# A nanobody against the FDX-ACB domain of phenylalanine–tRNA ligase

The target was the FDX-ACB domain of the phenylalanine–tRNA ligase beta subunit from Bifidobacterium longum.

Target sequence: STFPPVKQDLAFTVDETVTAGQLENVIRKAAGANLESIELFDVFTGEQVGEGKKSLAYAVVFRSPSKTLSAEDSDAIRKAIVAEAAEIGAQLR

Starting nanobody, numbered sequentially along the chain: EVQLLESGGGEVQPGGSLRLSCAASGFTFSSYYMSWYRQAPGKQREWVSTITNSGSTYYAESVKGRFTISRDNAKNTLYLQMSSLRAEDTAVYYCAKPRVQLGQGSERGVDYWGQGTLVTVKP

Here is the predicted structure of the unmutated complex.
């Protein structure tokens, strides 16, 4: 694609039994064709996340195959991701 | 463009105190969790303390009760008050800005590091 990318870092709190792969699949499905790449860059457990929970952080790159993504486009993609993630109990931090 | 500039390190005797400062610029400081890490000679860098954007504080077990993290959002400055210092606290101390605003993750979740300030607790 010749259009510029939009890079975002997304961190979620999940139950410890939710795998990074499960959440990655949810993010891919929600972002669809606009997801160029996704990489897990941090996993955290500790008092601030809560017992039985963990934090999963992903570096995502959005790029449209057909246009420059506006701020509104990026927000819509992020909201779709948050909505789909919530169905498996993942809460955006 | 992001800069984190630590100061306040030095030599102290066991039981002594030091106050570290980190002047931050190039981002909206008040919106971010901020952390201190340290690295002793020959060891991996380890997390010391985190303060949230709302002021809640968290500490590594090894420093609880002895160290106090604080921030002054008007001055874009992060602080670490260290008391009851021990030989094992000897390390370079780093100010850290996370990649995500509410980041409480491991070292891998750090976006920018300061240059570090050396704290030496003499035997």
């Amino acid at each position: 694609s010749t259009f510029p990318p939009v890079k975002q870092d997304l961190a979620f709190t999940v139950d410890e039994t939710v795998t990074a792969g499960q959440l990655e699949n949810v993010i891919r499905k929600a972002a669809g064709a606009n997801l160029e790449s996704i990489e897990l860059f941090d996993v955290f457990t500790g008092e601030q996340v809560g017992e039985g929970k963990k934090s999963l952080a992903y570096a995502v790159v959005f790029r449209s195959p057909s246009k420059t993504l506006s701020a509104e486009d990026s927000d819509a993609i992020r909201k779709a991701i948050v909505a789909e993630a919530a169905e498996i109990g993942a809460q955006l931090r | 463009e992001v800069q984190l500039l630590e100061s306040g390190g030095g030599e102290v005797q066991p039981g002594g105190s030091l106050r570290l400062s980190c002047a931050a610029s190039g981002f909206t400081f008040s919106s971010y969790y901020m952390s201190w890490y340290r690295q002793a000679p020959g060891k991996q860098r380890e997390w010391v303390s985190t303060i949230t954007n709302s002021g809640s504080t968290y500490y590594a077990e090894s420093v609880k009760g002895r160290f106090t993290i604080s921030r002054d959002n008007a001055k874009n400055t992060l602080y670490l008050q260290m008391s009851s210092l021990r030989a094992e606290d000897t390390a370079v101390y780093y100010c850290a800005k996370p990649r995500v605003q509410l980041g409480q993750g491991s070292e891998r979740g750090v976006d920018y590091w300061g240059q570090g300030t050396l704290v030496t607790v003499k035997p």

All structures and binding outcomes described here were computed, and none was measured experimentally.

## CDR3 and the CDR2 tyrosine

The first step was Val100Tyr/Gly105Asn, in the binder's CDR3 loop. Val100 had rested against target Asp9 and Ala11, while Gly105 had grazed target Asp42 and Phe44. The predicted verdict was reduced binding, and the parent sequence was kept. The variant could not be placed reliably on the target; tyrosine may have been too large for the valine's site.

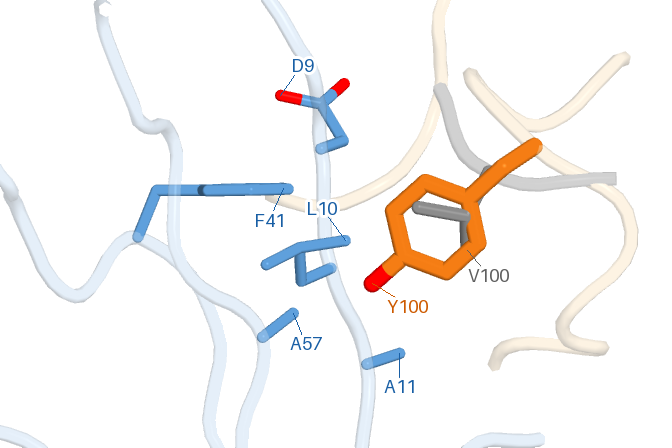
Val100Tyr near target Asp9, Ala11 and Phe41, with the old side chain gray, the new one orange and target residues blue. Dashes in these pictures mark polar contacts in a single prediction; the text goes by what most predictions agree on, which may be fewer bonds.

Tyr58Thr/Leu102Ile changed the CDR2 tyrosine lying against target Glu47 and Gln48, and a leucine that met target Arg93 through packing and a backbone hydrogen bond. The variant was expected to lose affinity. No dependable complex emerged, but the short threonine plausibly covered less surface than the aromatic ring.

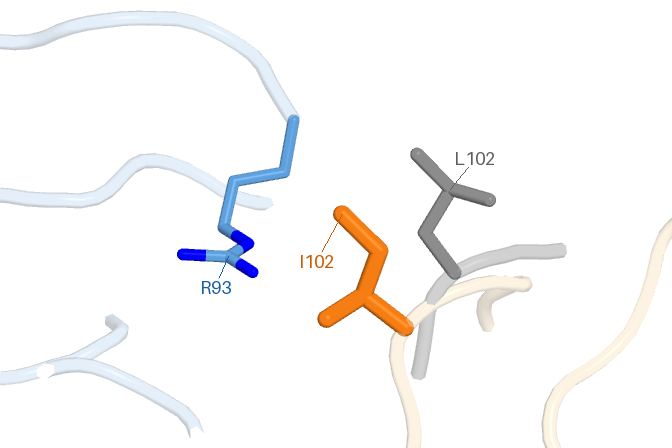
Leu102Ile beside target Arg93.

Gly105Arg/Arg108Tyr altered two marginal contacts: Gly105 had brushed target Asp42 and Phe44, and Arg108 target Phe41 and Asp42. This variant was one to drop, with far worse predicted binding. Its placement was uncertain, and such light original contacts did not explain so large a loss.

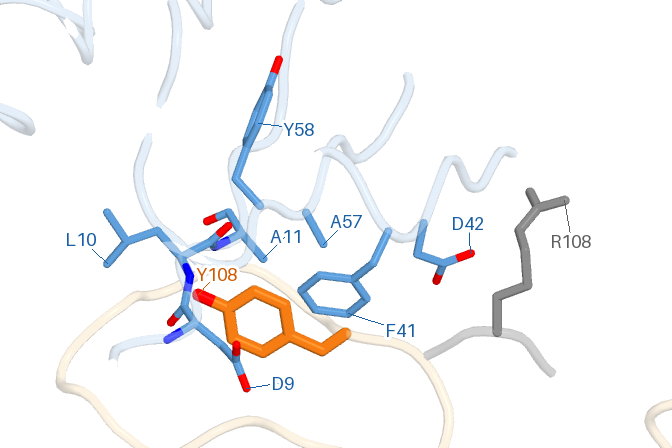
Arg108Tyr, overlaid on the parent's pose, near target Asp9, Phe41 and Asp42.

In Ser106Asp/Gly109Ala, the serine had hydrogen-bonded to target Asp42 through both backbone and side chain, while the glycine had only skimmed it. Given these substitutions, the binder was predicted to bind worse. The new contacts were unresolved, although repulsion between neighboring carboxylates was a likely cause.

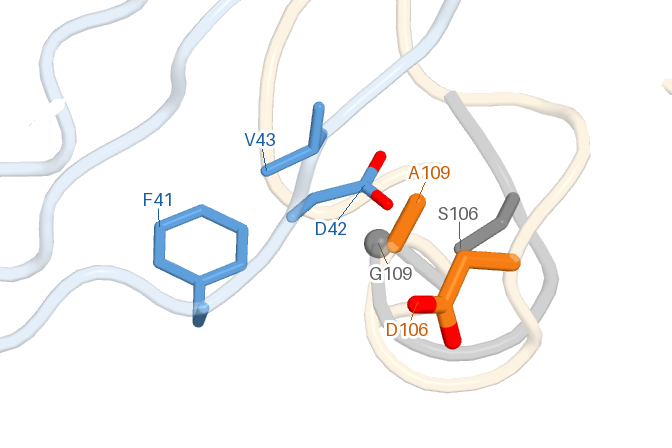
Ser106Asp/Gly109Ala, overlaid on the parent's pose, beside target Phe41, Asp42 and Val43.

Tyr58Asn/Gly105Leu replaced the ring against target Glu47 and Gln48 and the glycine near target Asp42 and Phe44. The computed verdict was weaker binding. No clear binding mode was found, so lost aromatic packing could not be separated from any cost of the added leucine.

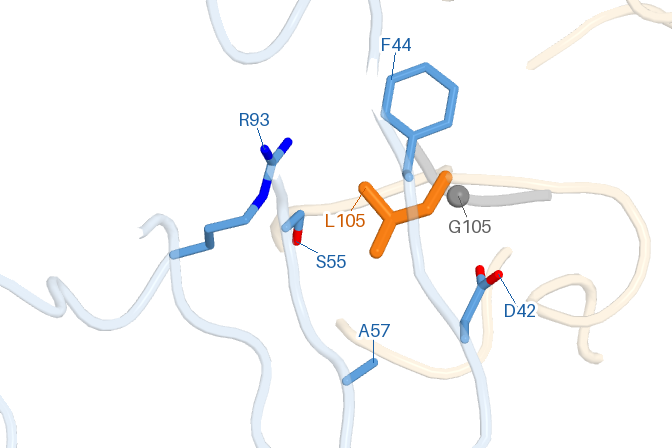
Gly105Leu among target Asp42, Phe44, Ser55 and Arg93.

Val100Pro/Gln101Pro replaced the valine on target Asp9 and Ala11 and a glutamine with no persistent contact. The variant was predicted to lose affinity. It had no well-defined position, perhaps because consecutive prolines, which restrict the backbone and lack amide hydrogens, distorted CDR3.

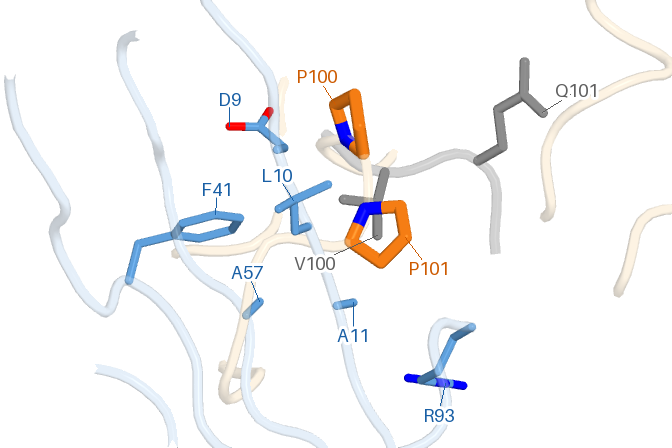
Val100Pro/Gln101Pro, overlaid on the parent's pose, near target Asp9, Ala11 and Arg93.

Leu102Ser/Ser106Asp changed the binder's hydrogen-bonding partners for target Arg93 and Asp42, respectively. It was dropped, as modelled binding was worse. No contacts could be assigned, but a second loss with Asp106 fitted charge repulsion, possibly compounded by the missing leucine packing.

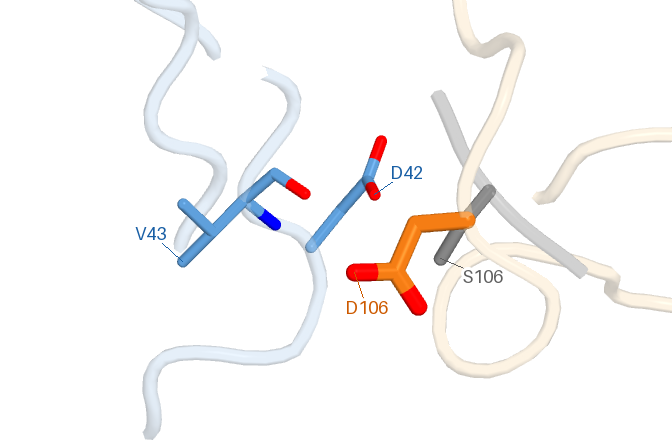
Ser106Asp beside target Asp42 and Val43.

## The Asp9 salt bridge and its surroundings

Arg99His/Arg108Tyr removed two binder arginines. Arg99 had formed a salt bridge with target Asp9 and lain against target Phe41, whereas Arg108 had only brushed target Phe41 and Asp42. With this pair, the binder was expected to bind far worse. No reliable complex was obtained; histidine, shorter and mostly neutral, probably could not sustain the salt bridge.

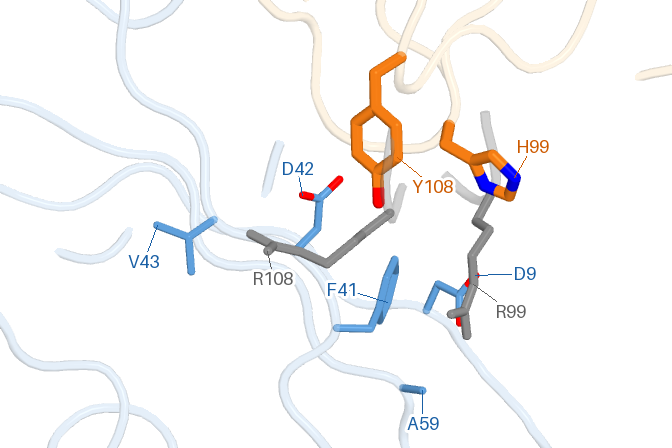
Arg99His/Arg108Tyr near target Asp9, Phe41 and Asp42.

Tyr58Arg/Arg99Phe exchanged the tyrosine on target Glu47 and Gln48 and the arginine paired with target Asp9. The predicted verdict was reduced binding. The geometry was left uncertain. Phenylalanine might have suited target Phe41, but it offered no charge to the aspartate.

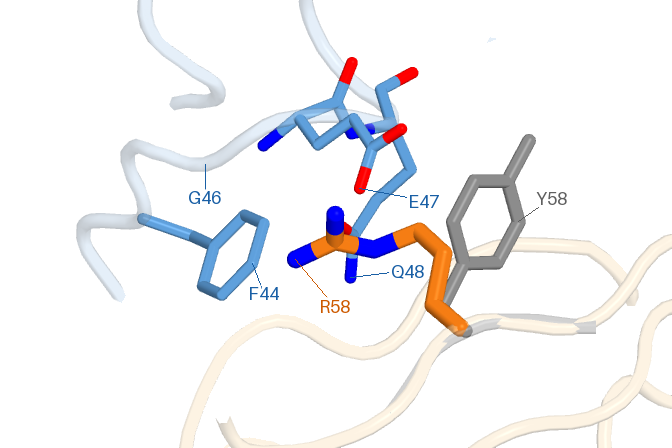
Tyr58Arg, overlaid on the parent's pose, near target Phe44, Glu47 and Gln48.

Gln104Arg/Gly105Leu changed a glutamine resting on target Phe44 and Gln48, together with the lightly engaged glycine next to it. The variant was expected to lose affinity. It lacked a trustworthy placement; a charge beside the target's aromatic ring, or the leucine's bulk, may have been unfavorable.

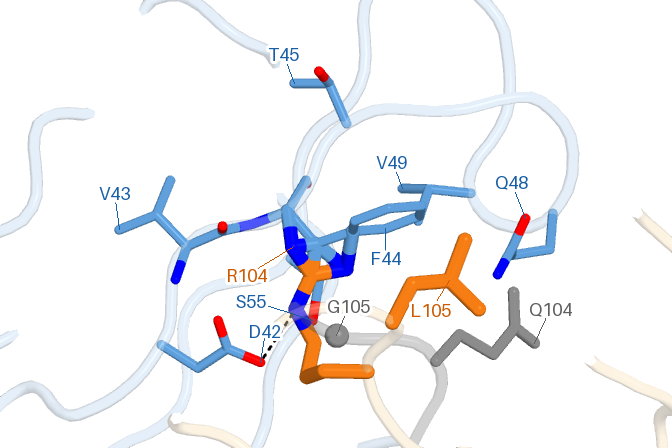
Gln104Arg/Gly105Leu near target Asp42, Phe44, Gln48 and Val49.

Arg99Val/Gly105Val put valines in place of the arginine on target Asp9 and Phe41 and the glycine near target Asp42 and Phe44. This was a variant to discard, predicted to bind far worse. Its contacts could not be established, but valine cannot form a salt bridge, which probably contributed.

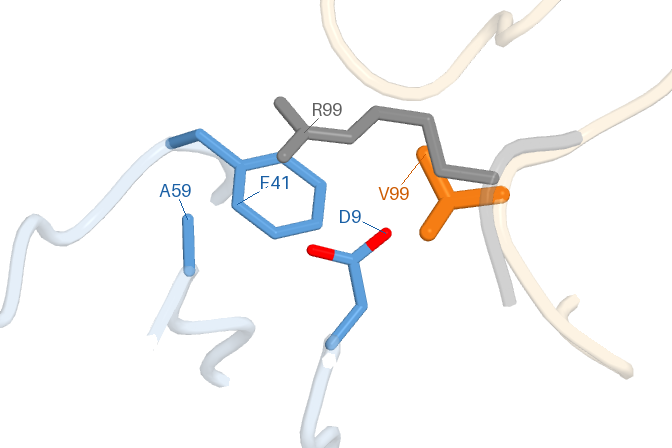
Arg99Val, overlaid on the parent's pose, beside target Asp9, Phe41 and Ala59.

Arg99Lys/Gly105Asn changed the same two positions while keeping a positive charge opposite target Asp9. Given this pair, the binder was predicted to bind far worse, and the starting design remained the parent sequence. No convincing complex formed. Arginine's reach and flat guanidinium group may have mattered beyond charge, although Asn105 could also have been responsible.

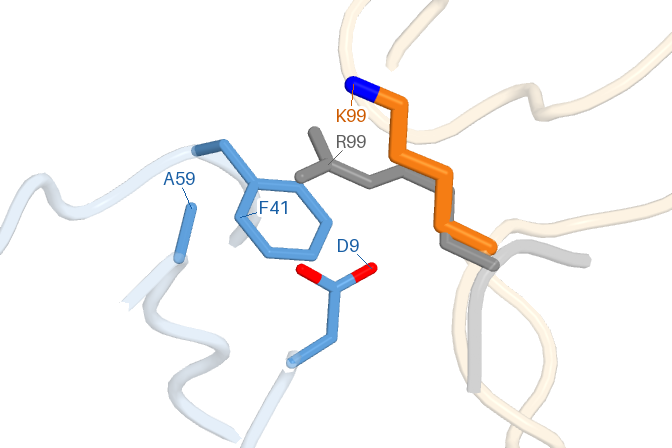
Arg99Lys beside target Asp9, Phe41 and Ala59.

## Around target Asp42 and Phe44

Gln104Phe/Ser106Thr replaced the glutamine on target Phe44 and Gln48 and the serine hydrogen-bonded to target Asp42. The computed verdict was greatly improved binding, and the variant became the parent sequence.

Phe104 kept the glutamine's partners and also reached target Val49 and Arg93. Thr106 preserved both hydrogen bonds to Asp42 and added packing against it, while binder Tyr33, in CDR1, gained a hydrogen bond to target Arg93. The phenyl ring probably suited the nonpolar Phe44 and Val49 better than an amide had, and threonine supplied a methyl group without giving up the hydroxyl. Neither substitution was tested alone, so the credit could not be divided.

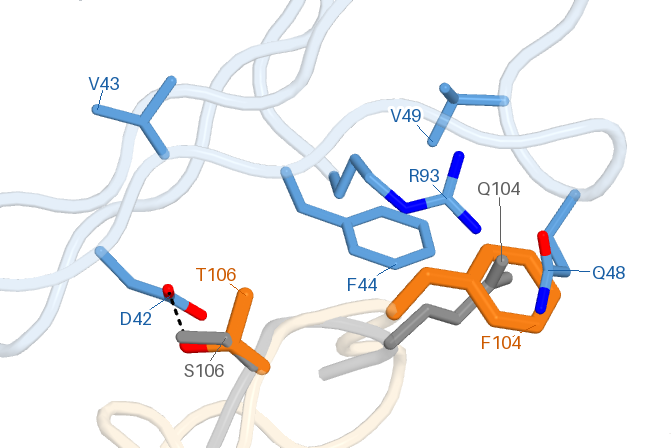
Gln104Phe/Ser106Thr among target Asp42, Phe44, Gln48, Val49 and Arg93.

Val100Asn/Arg108Pro changed the valine on target Asp9 and Ala11 and an arginine that, in the new parent sequence, formed a salt bridge with target Asp42. The variant was predicted to lose much affinity and was set aside. It could not be positioned with confidence. Plausible causes were the lost salt bridge, a constrained backbone and a polar amide facing Ala11.

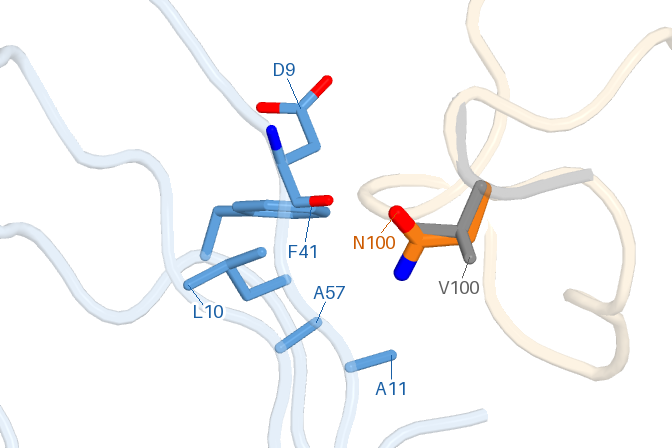
Val100Asn, overlaid on the parent's pose, near target Asp9, Ala11 and Phe41.

## The small residues of CDR3

Asn53Ser/Gly105Val altered a CDR2 asparagine with no lasting target contact and the glycine that grazed target Asp42 and Phe44. The variant was dropped, its modelled binding being far worse.

Ser53 likewise made no lasting contact, and Val105 touched the target as lightly as glycine had. The losses lay elsewhere: binder Tyr58 left target Glu47, and target Arg93 lost both its hydrogen bond to the Leu102 backbone and its packing with Phe104. This suggested a shift in how the loops sat, which either substitution might have caused.

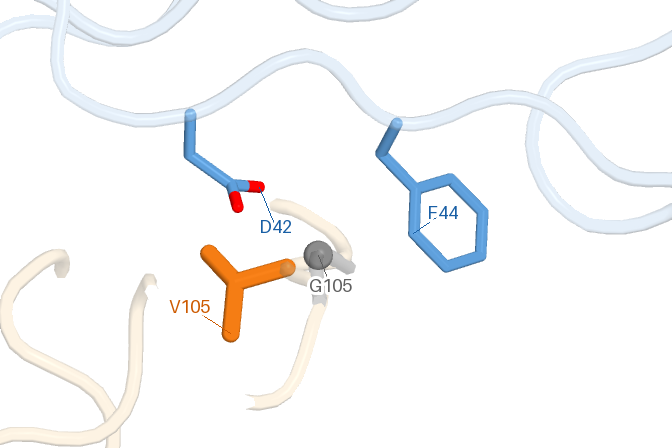
Gly105Val beside target Asp42 and Phe44.

Gly103Ala/Gly105Val replaced two binder glycines, the first without a steady partner and the second just reaching target Asp42 and Phe44. Given this pair, the binder was predicted to bind better, and both substitutions entered the parent sequence.

Ala103 lightly touched target Ala11 and Ser55, and Val105 now packed against Asp42. Target Glu47 lost its contact with binder Tyr58 and a salt bridge with binder Lys64, and Phe104 again left target Arg93, but the Leu102 backbone hydrogen bond survived. Because the preceding step shared Val105, the opposite outcomes pointed to the accompanying substitutions: Ala103 may have helped seat the loop, Ser53 may have been harmful, or both.

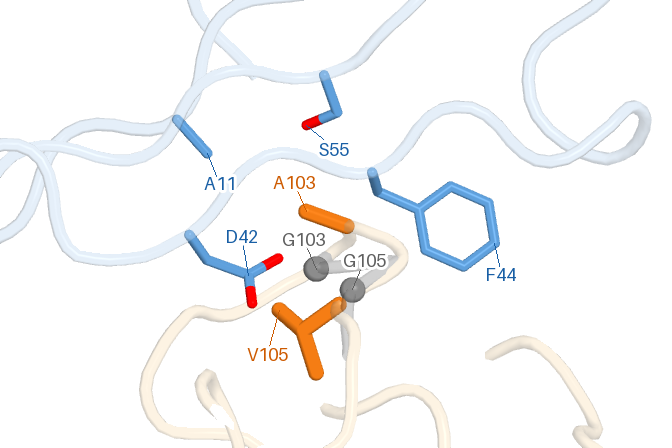
Gly103Ala/Gly105Val near target Ala11, Asp42, Phe44 and Ser55.

Ala103Val/Gly109Glu changed the alanine near target Ala11 and Ser55 and a glycine whose backbone now hydrogen-bonded to target Asp42. The predicted verdict was sharply reduced binding, and the parent sequence stood. No reliable arrangement emerged. Glutamate may have been repelled by Asp42, and valine may have crowded the alanine's site.

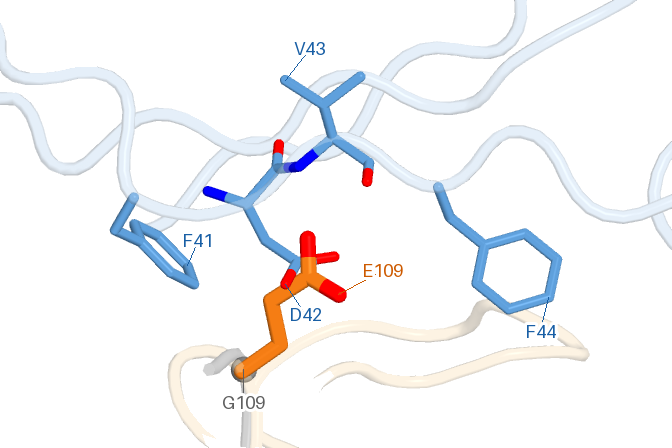
Gly109Glu, overlaid on the parent's pose, near target Phe41, Asp42 and Phe44.

## The interface as a whole

The best design carried Gly103Ala/Gln104Phe/Gly105Val/Ser106Thr. Its interface was modelled with confidence, and it was predicted to bind far better than the starting nanobody.

Final sequence: EVQLLESGGGEVQPGGSLRLSCAASGFTFSSYYMSWYRQAPGKQREWVSTITNSGSTYYAESVKGRFTISRDNAKNTLYLQMSSLRAEDTAVYYCAKPRVQLAFVTERGVDYWGQGTLVTVKP

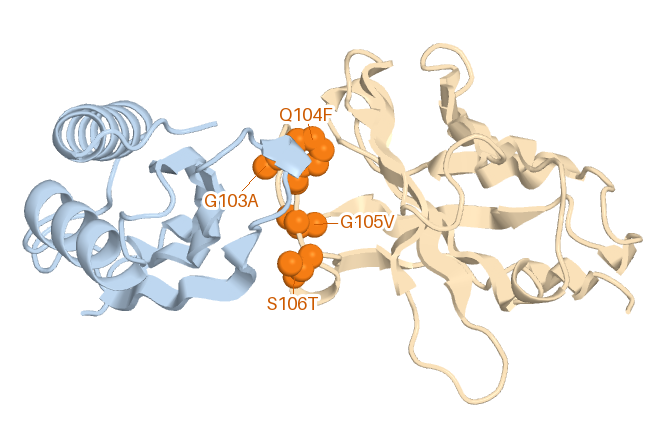
The final complex, with the target pale blue, the binder pale orange and the side chains that differ from the start as orange spheres.

The predictions favored an interface carried by CDR3. On the target's strands, they preferred arginine at binder position 99 for target Asp9 and Phe41, and a compact nonpolar valine at 100 for target Asp9 and Ala11. Target Asp42 was best served by a hydroxyl-bearing threonine at 106 and the backbone of glycine at 109. Alongside that threonine, an aromatic ring at 104 covered target Phe44, Gln48 and Val49, while valine at 105 was favored only in company with alanine at 103. Binder Tyr33 and the Leu102 backbone held target Arg93, and binder Tyr58 rested on target Gln48.

The predictions disfavored variants that brought acidic side chains toward target Asp42, put prolines into CDR3, or replaced binder Tyr58, Arg99, Val100, Leu102 or Arg108, even with a similar residue such as lysine at 99. Since every step changed two residues, these preferences for individual positions remained inferences.